The target is an archaeal non-specific serine/threonine protein kinase, possibly just one domain of it.

Target sequence: MLEKLETIGVKALKLISISDKDMVIKMEYIDGKKLSEHLNKTNMADICPKIGTIIAKLHANNIIHGDLTTSNMLLLKDEVYLIDFGLSFHSTKIEDKAVDLHLMKQALKSRHHSIWQHCFGLIASEYKKHYEDSEMVLKRLEKVEQRGRYK

Starting minibinder sequence: GRYRYRVEASRVGGDETVVLDATITPLAQDRRRVTVDLTLTAGPLVMRRRATLPKKALLYWIMKNINEFAQRVSAYRRRLAAQ

Co-folded model of the target and the binder:
Amino acid sequence: MLEKLETIGVKALKLISISDKDMVIKMEYIDGKKLSEHLNKTNMADICPKIGTIIAKLHANNIIHGDLTTSNMLLLKDEVYLIDFGLSFHSTKIEDKAVDLHLMKQALKSRHHSIWQHCFGLIASEYKKHYEDSEMVLKRLEKVEQRGRYK
Amino acid sequence: GRYRYRVEASRVGGDETVVLDATITPLAQDRRRVTVDLTLTAGPLVMRRRATLPKKALLYWIMKNINEFAQRVSAYRRRLAAQ
């Protein structure tokens, strides 16, 4: 998963090496600002489009993140890094992509109540610019939300 | 068996390295799962975390805790600078 993320241009944590002989793991870490604490009305117009681009790149490559929350996002030097792909999986299904966006919306409603609608609008707008099937996904998202159930 | 790893984590965009200990113990009754014990230390700051989780989630869980610890270290350093 981590190597595929580099290939598609998604900023994420990097594993450098594992040596079972020396019992050493080498990796990167990101000393950035957690978006759950940093995203606000003064910076959402800069940050939210970047989130939309990342989700578009994931979905265009049939990667479902599975836990799109601002707690899993770090800002470092104007770049957004996704962390915790532990629930991620491969899927070509429009339904699964719509559910992934539903998780993003619910996370915004829960953590960023006062700005959530504007933030999701910015995300969705940028998502549409970078993913060919985005309109189908957004249409399916409406149906997912109307049913009030998640499958 | 228990497997003790030293984890060396390099800061993106900087020169700093955090070194931590990870002890990984496979479950005898379900070898797809492990118990992991992390100890992260930076000067007077110590963070210990323990979890039981699938092997496939192990590295992501370690990375998440490194990020959390880095935030704690940064917050501590800012507090000292303000004194």

Every structure and outcome here is a model's prediction, and none has been tested in the lab.

Round 1 tried A9W in the binder's first strand, where Ala9 rested against the target's Tyr29. Introducing it gave a predicted improvement in binding, and the variant became the current lead. Trp9 had the same partner, and its broad ring may have covered that tyrosine better than a methyl group could. Contacts elsewhere shifted too, so the cause is uncertain.

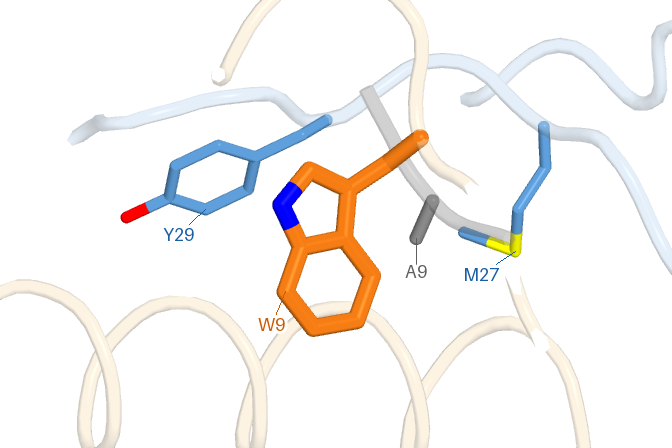
A9W beside the target's Met27 and Tyr29, with the old side chain in gray, the new one in orange and target residues in blue. Throughout, dashed lines are the polar contacts of just the one model drawn; some don't hold up in repeat predictions, and the text doesn't count them.

Round 2 made D30N in a binder loop, where Asp30 had no lasting contact with the target. The predicted interface was far worse than the current lead's, and the change was dropped. The model could no longer place the binder reliably. The contacts don't explain this, though the aspartate's charge may help hold the binder's own fold.

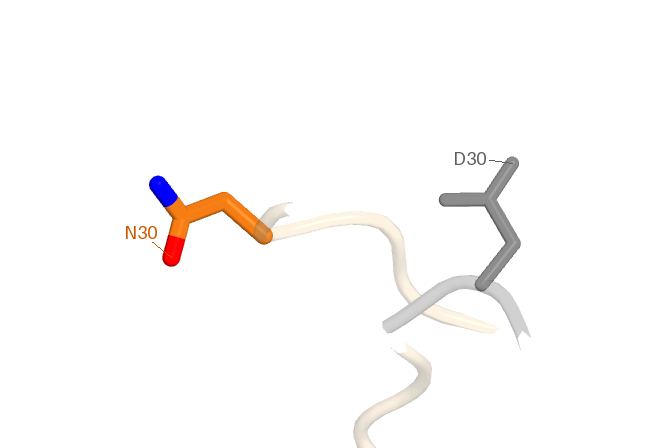
D30N, with the variant laid onto the earlier design's pose and no target residue close enough to draw.

Round 3 combined Y60W+K64Y+I66V in the binder's helix. Tyr60 lay against the target's Leu2, Asp84, Phe85 and Gly86, and Ile66 against its Met27. Lys64 touched the target's Ile83, hydrogen-bonded to Asn72 and formed a salt bridge with Asp84. The mutant's predicted binding was greatly diminished, so the lead stood. Trp60 and Val66 kept the old partners. Tyr64 still touched Ile83 but traded both polar links for a hydrogen bond to the target's Lys34. A stiff ring may fit poorly where a flexible lysine sat, but no change was tested alone.

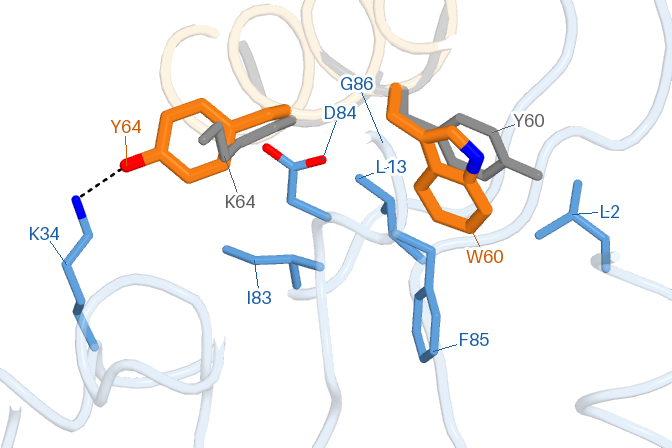
Y60W and K64Y among the target's Leu2, Leu13, Lys34 and Ile83 through Gly86.

Round 4 tested L20A in the binder's second strand, where Leu20 only grazed the target's Ile25. It rendered the binder neither more nor less potent in the prediction and was not kept. Ala20 had no regular contact with the target, which suggests that the leucine's light touch had contributed little.

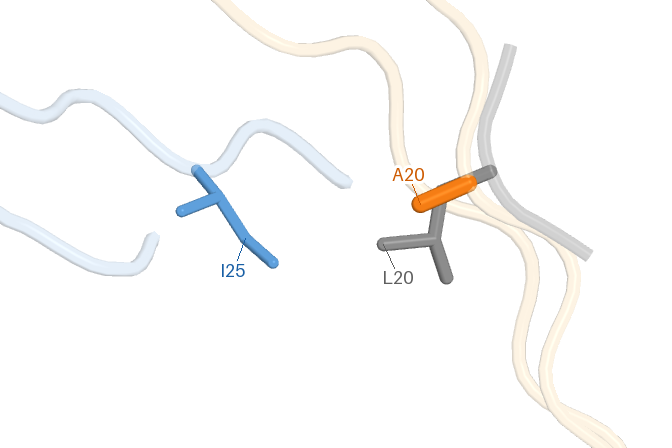
L20A near the target's Ile25.

Round 5 brought K56A to the binder's helix, where Lys56 brushed the target's Gly86, Leu87 and Ser88. Introducing it produced a steep decline in predicted binding, and it was discarded. No dependable binding arrangement emerged. Such faint contacts hardly account for the loss, although the lysine's charge or reach may matter in ways they don't reveal.

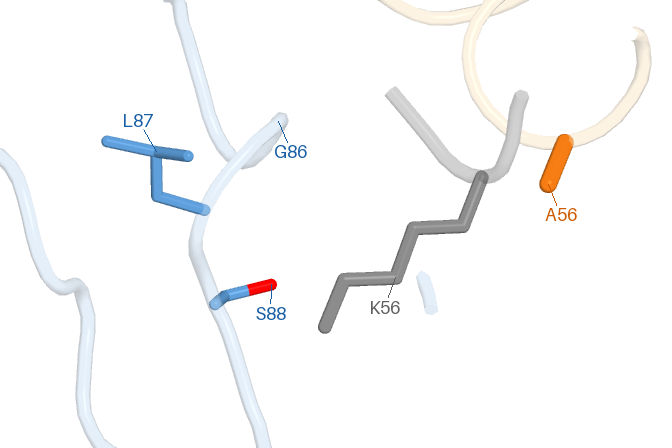
K56A beside the target's Gly86, Leu87 and Ser88.

Round 6 joined Y5Q+I66V+N67W. In the binder's first strand, Tyr5 touched the target's Ile18, Met23, Val24 and Ile25 and hydrogen-bonded to its Asp20. In the helix, Ile66 met the target's Met27, while Asn67 touched Leu13, Tyr29 and Ile30 and bonded to the Ile30 backbone. The modelled interface was worse than that of the current lead, which stayed in place.

Gln5 gained a hydrogen bond to the target's Val24 backbone but lost Ile18 and Asp20. Val66 kept Met27, and Trp67 retained the backbone bond while reaching the target's Lys34 and Leu74. Losing an aromatic ring from a largely greasy patch is one plausible cause, and crowding by Trp67 is another.

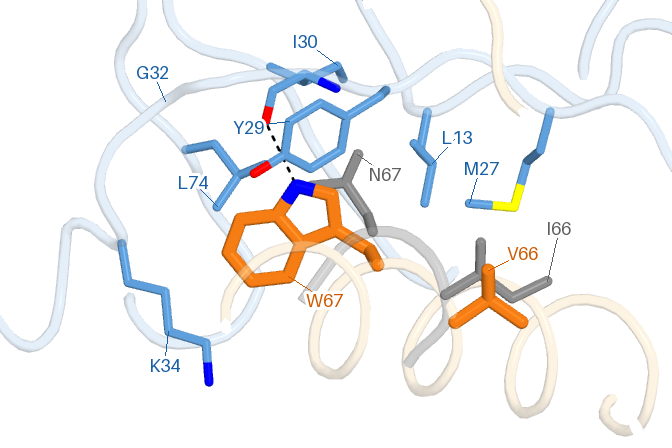
N67W and I66V with the target's Leu13, Met27, Tyr29, Ile30, Gly32, Lys34 and Leu74.

Round 7 applied W9A+P26I+R72E. The binder's Trp9 sat against the target's Tyr29, while Pro26 in the second strand and Arg72 in the helix had no persistent target contact. Predicted binding was greatly enhanced, and this mutant became the current lead with all three changes.

Ala9 still touched Tyr29, and neighboring Ser10 regained a backbone hydrogen bond to it that had vanished in round 1. Neither Ile26 nor Glu72 engaged the target. Since position 9 was back to its starting residue, the gain over the start belonged to those two, singly or together. Isoleucine suits a strand and supplies the backbone NH that proline lacks, so it may have steadied the fold. Glu72 may have improved the binder's charge balance.

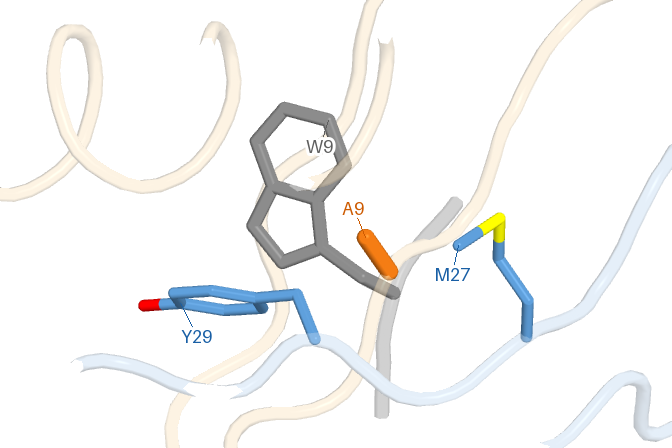
W9A beside the target's Met27 and Tyr29.

Round 8 tried V7T+A9I+E16D. The binder's first-strand residues Val7 and Ala9 touched the target's Ile25 and Tyr29 respectively, and Glu16, in a loop, hydrogen-bonded to that same tyrosine. The trio rendered the binder less potent in the model and was set aside. Thr7 stayed on Ile25, Ile9 added the target's Met27, and Asp16 only skimmed Tyr29. The shorter acid probably could not reach to make the bond, and threonine's hydroxyl may have been unwelcome beside an isoleucine.

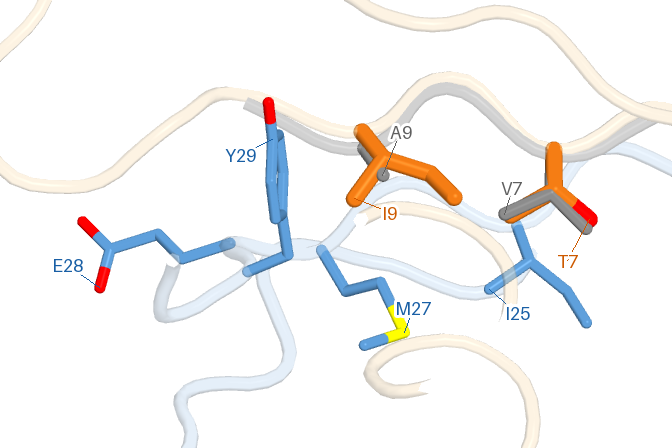
A9I and V7T along the target's Ile25, Met27, Glu28 and Tyr29.

Round 9 grouped R4W+A57R+Y60E. Arg4, in the binder's first strand, just reached the target's Met23. In the helix, Ala57 touched the target's Gly86, and Tyr60 covered Leu2 and Asp84 through Gly86. Introducing the set brought no real shift in predicted binding, and the lead stayed. Trp4 remained peripheral. Arg57 formed salt bridges with the target's Asp67 and Asp84, while Glu60 lost Leu2 and put a negative charge beside Asp84. Attraction and repulsion may have cancelled.

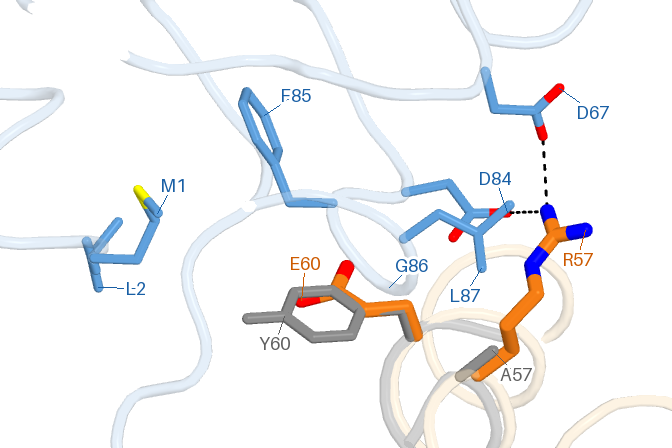
Y60E and A57R with the target's Met1, Leu2, Asp67 and Asp84 through Leu87.

Round 10 made R11V in the binder's first strand, where Arg11 lay against the target's Tyr29 and Asp31. The predicted interface was about equal to the current lead's, so arginine stayed. Val11 kept Tyr29 and gave up Asp31, suggesting that a short hydrophobic side chain was enough here.

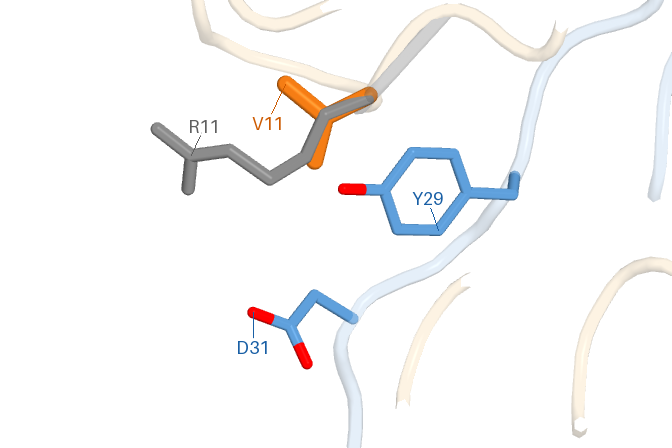
R11V beside the target's Tyr29 and Asp31.

Round 11 tested R4S, replacing the binder arginine that grazed the target's Met23. The mutant's predicted binding was preserved, and the lead was unchanged. Ser4 made the same marginal contact. With arginine, tryptophan and serine all behaving similarly, this position seemed to lie at the fringe of the interface.

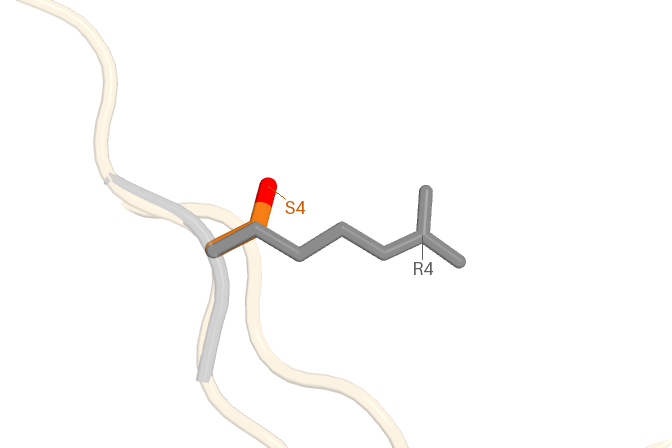
R4S, with no target residue close enough to draw.

Round 12 combined R6Q+S10Q+Y60W. The binder's Arg6 made backbone hydrogen bonds with the target's Met23 and Ile25, and Ser10 did likewise with Met27 and Tyr29. Tyr60 occupied its patch between the target's Leu2 and Gly86. The changes left the binder's expected potency about the same and were not adopted. Both glutamines kept the strand pairing, which relies on main-chain atoms. Trp60 added the target's Leu13 and Ile83 without evident benefit, and its acceptance here made it a less likely culprit for round 3.

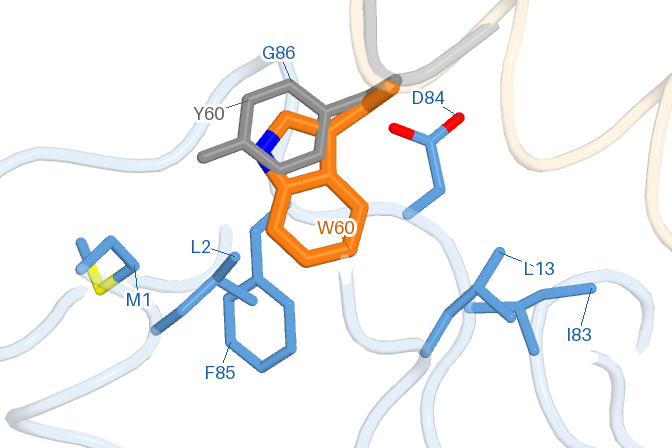
Y60W among the target's Met1, Leu2, Leu13 and Ile83 through Gly86.

Round 13 brought together Y5L+A9F+Y60K. The binder's Tyr5 bonded to the target's Asp20 and covered Met23 through Ile25, Ala9 met Tyr29, and Tyr60 lay on Leu2 and Asp84 through Gly86. Introducing them caused a sharp decline in predicted binding, and the lead held. The model found no trustworthy placement, leaving no new contacts to read. Leucine cannot make tyrosine's hydrogen bond, and both variants lacking Tyr5 did badly, but Phe9 or Lys60 could also have been responsible.

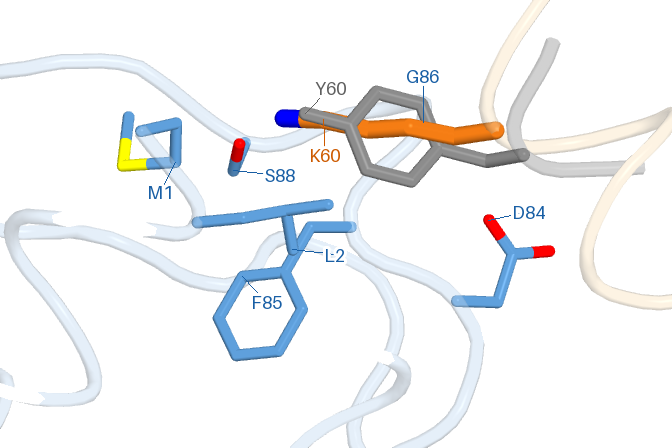
Y60K with the target's Met1, Leu2, Asp84, Phe85, Gly86 and Ser88.

Round 14 tried S10L, at the binder serine whose backbone paired with the target's Met27 and Tyr29. The computed interface was on a par with the current lead's, and the change was left out. Leu10 held the pairing and added a contact with the target's Ile16. As with glutamine, the backbone appeared to matter more than the side chain.

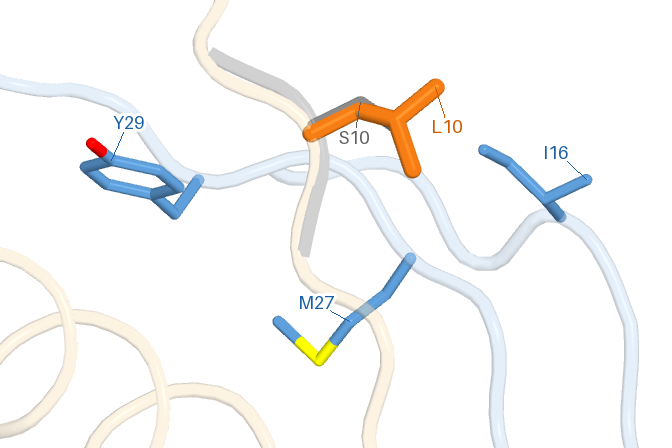
S10L near the target's Ile16, Met27 and Tyr29.

Round 15 made Y60H alone, swapping the helix ring that touched the target's Leu2, Asp84, Phe85 and Gly86. Predicted binding was preserved in the mutant, and the lead kept its tyrosine. His60 retained those partners and added a hydrogen bond to the Phe85 backbone. A smaller, more polar ring apparently served this partly polar surface equally well.

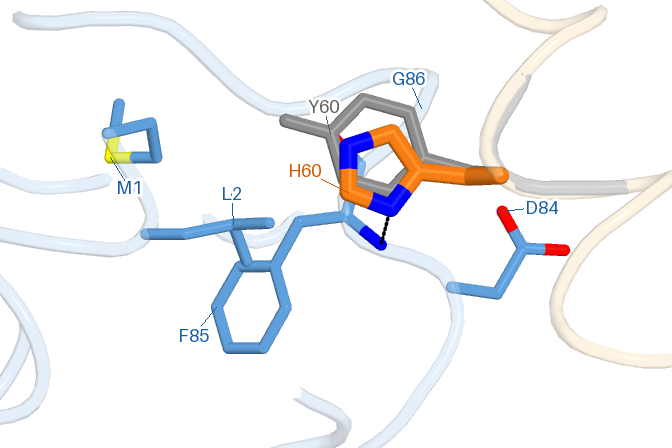
Y60H with the target's Met1, Leu2, Asp84, Phe85 and Gly86.

Round 16 tested E8G in the binder's first strand. Glu8 paired through its backbone with the target's Ile25 and Met27 and leaned on Lys26. The change rendered the binder neither stronger nor weaker in the prediction and was not carried forward. Gly8 lost Lys26 but kept the pairing, even though glycine usually makes a poor strand residue. The glutamate side chain was probably dispensable.

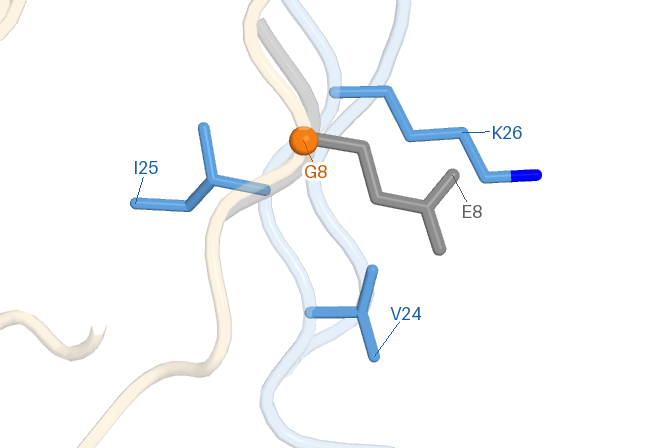
E8G opposite the target's Val24, Ile25 and Lys26.

Round 17 joined A9T+K64A+I66V. The binder's Ala9 touched the target's Tyr29 and Ile66 its Met27, while Lys64 engaged Asn72, Ile83 and Asp84. Introducing them gave no appreciable shift in predicted binding, so the lead remained. Thr9 and Val66 kept their partners. Ala64 lost the hydrogen bond and salt bridge and only brushed the target's Leu13 and Ile83. Those polar links therefore looked optional, pointing to the bulk of Tyr64 as a likelier problem in round 3, though that round used an earlier lead.

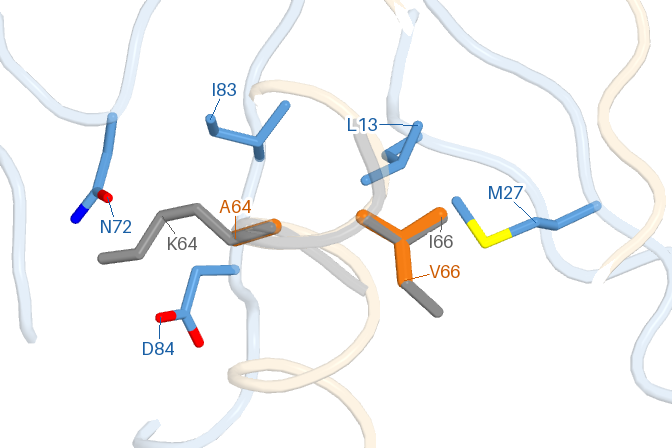
K64A and I66V with the target's Leu13, Met27, Asn72, Ile83 and Asp84.

The best design overall came from round 7. It differed from the start only by P26I+R72E, and it was predicted to bind far better, with a confidently modelled interface.

Final sequence: GRYRYRVEASRVGGDETVVLDATITILAQDRRRVTVDLTLTAGPLVMRRRATLPKKALLYWIMKNINEFAQEVSAYRRRLAAQ

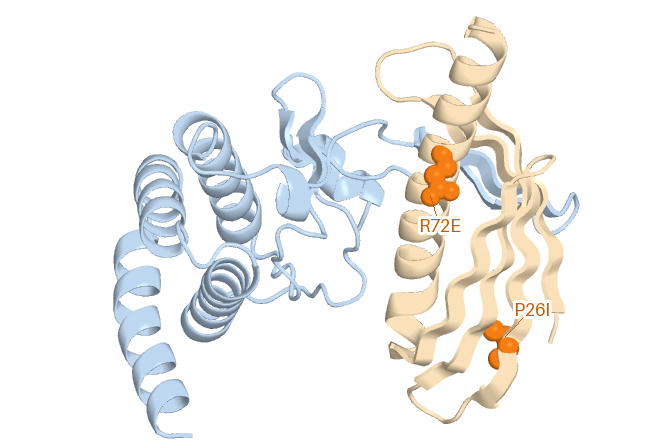
The whole final complex, with the target in pale blue, the binder in pale orange and the side chains that differ from the start as orange spheres.

For this target, the predictions favor a binder strand that pairs along the target's Met23 to Tyr29 through the backbones of binder positions 6, 8, 10 and 12. The side chains at 6, 8 and 10 seem flexible in identity, as do those at 4 and 11. The safer choices elsewhere are tyrosine at 5 for the target's Asp20 and nearby greasy patch, valine at 7 for its Ile25, and a glutamate at 16 to reach its Tyr29, though these were only changed in groups. Alanine is enough at 9.

On the binder's helix, the predictions favor a ring at 60 against the target's Asp84 to Gly86, isoleucine or valine at 66 against its Met27, and asparagine at 67 bonding to its Ile30 backbone. Lysine or alanine can serve at 64, while bulky aromatics at 64 and 67 are suspect. They also favor keeping the binder's Ile26 and Glu72 and avoiding D30N and K56A, all at positions with little or no target contact.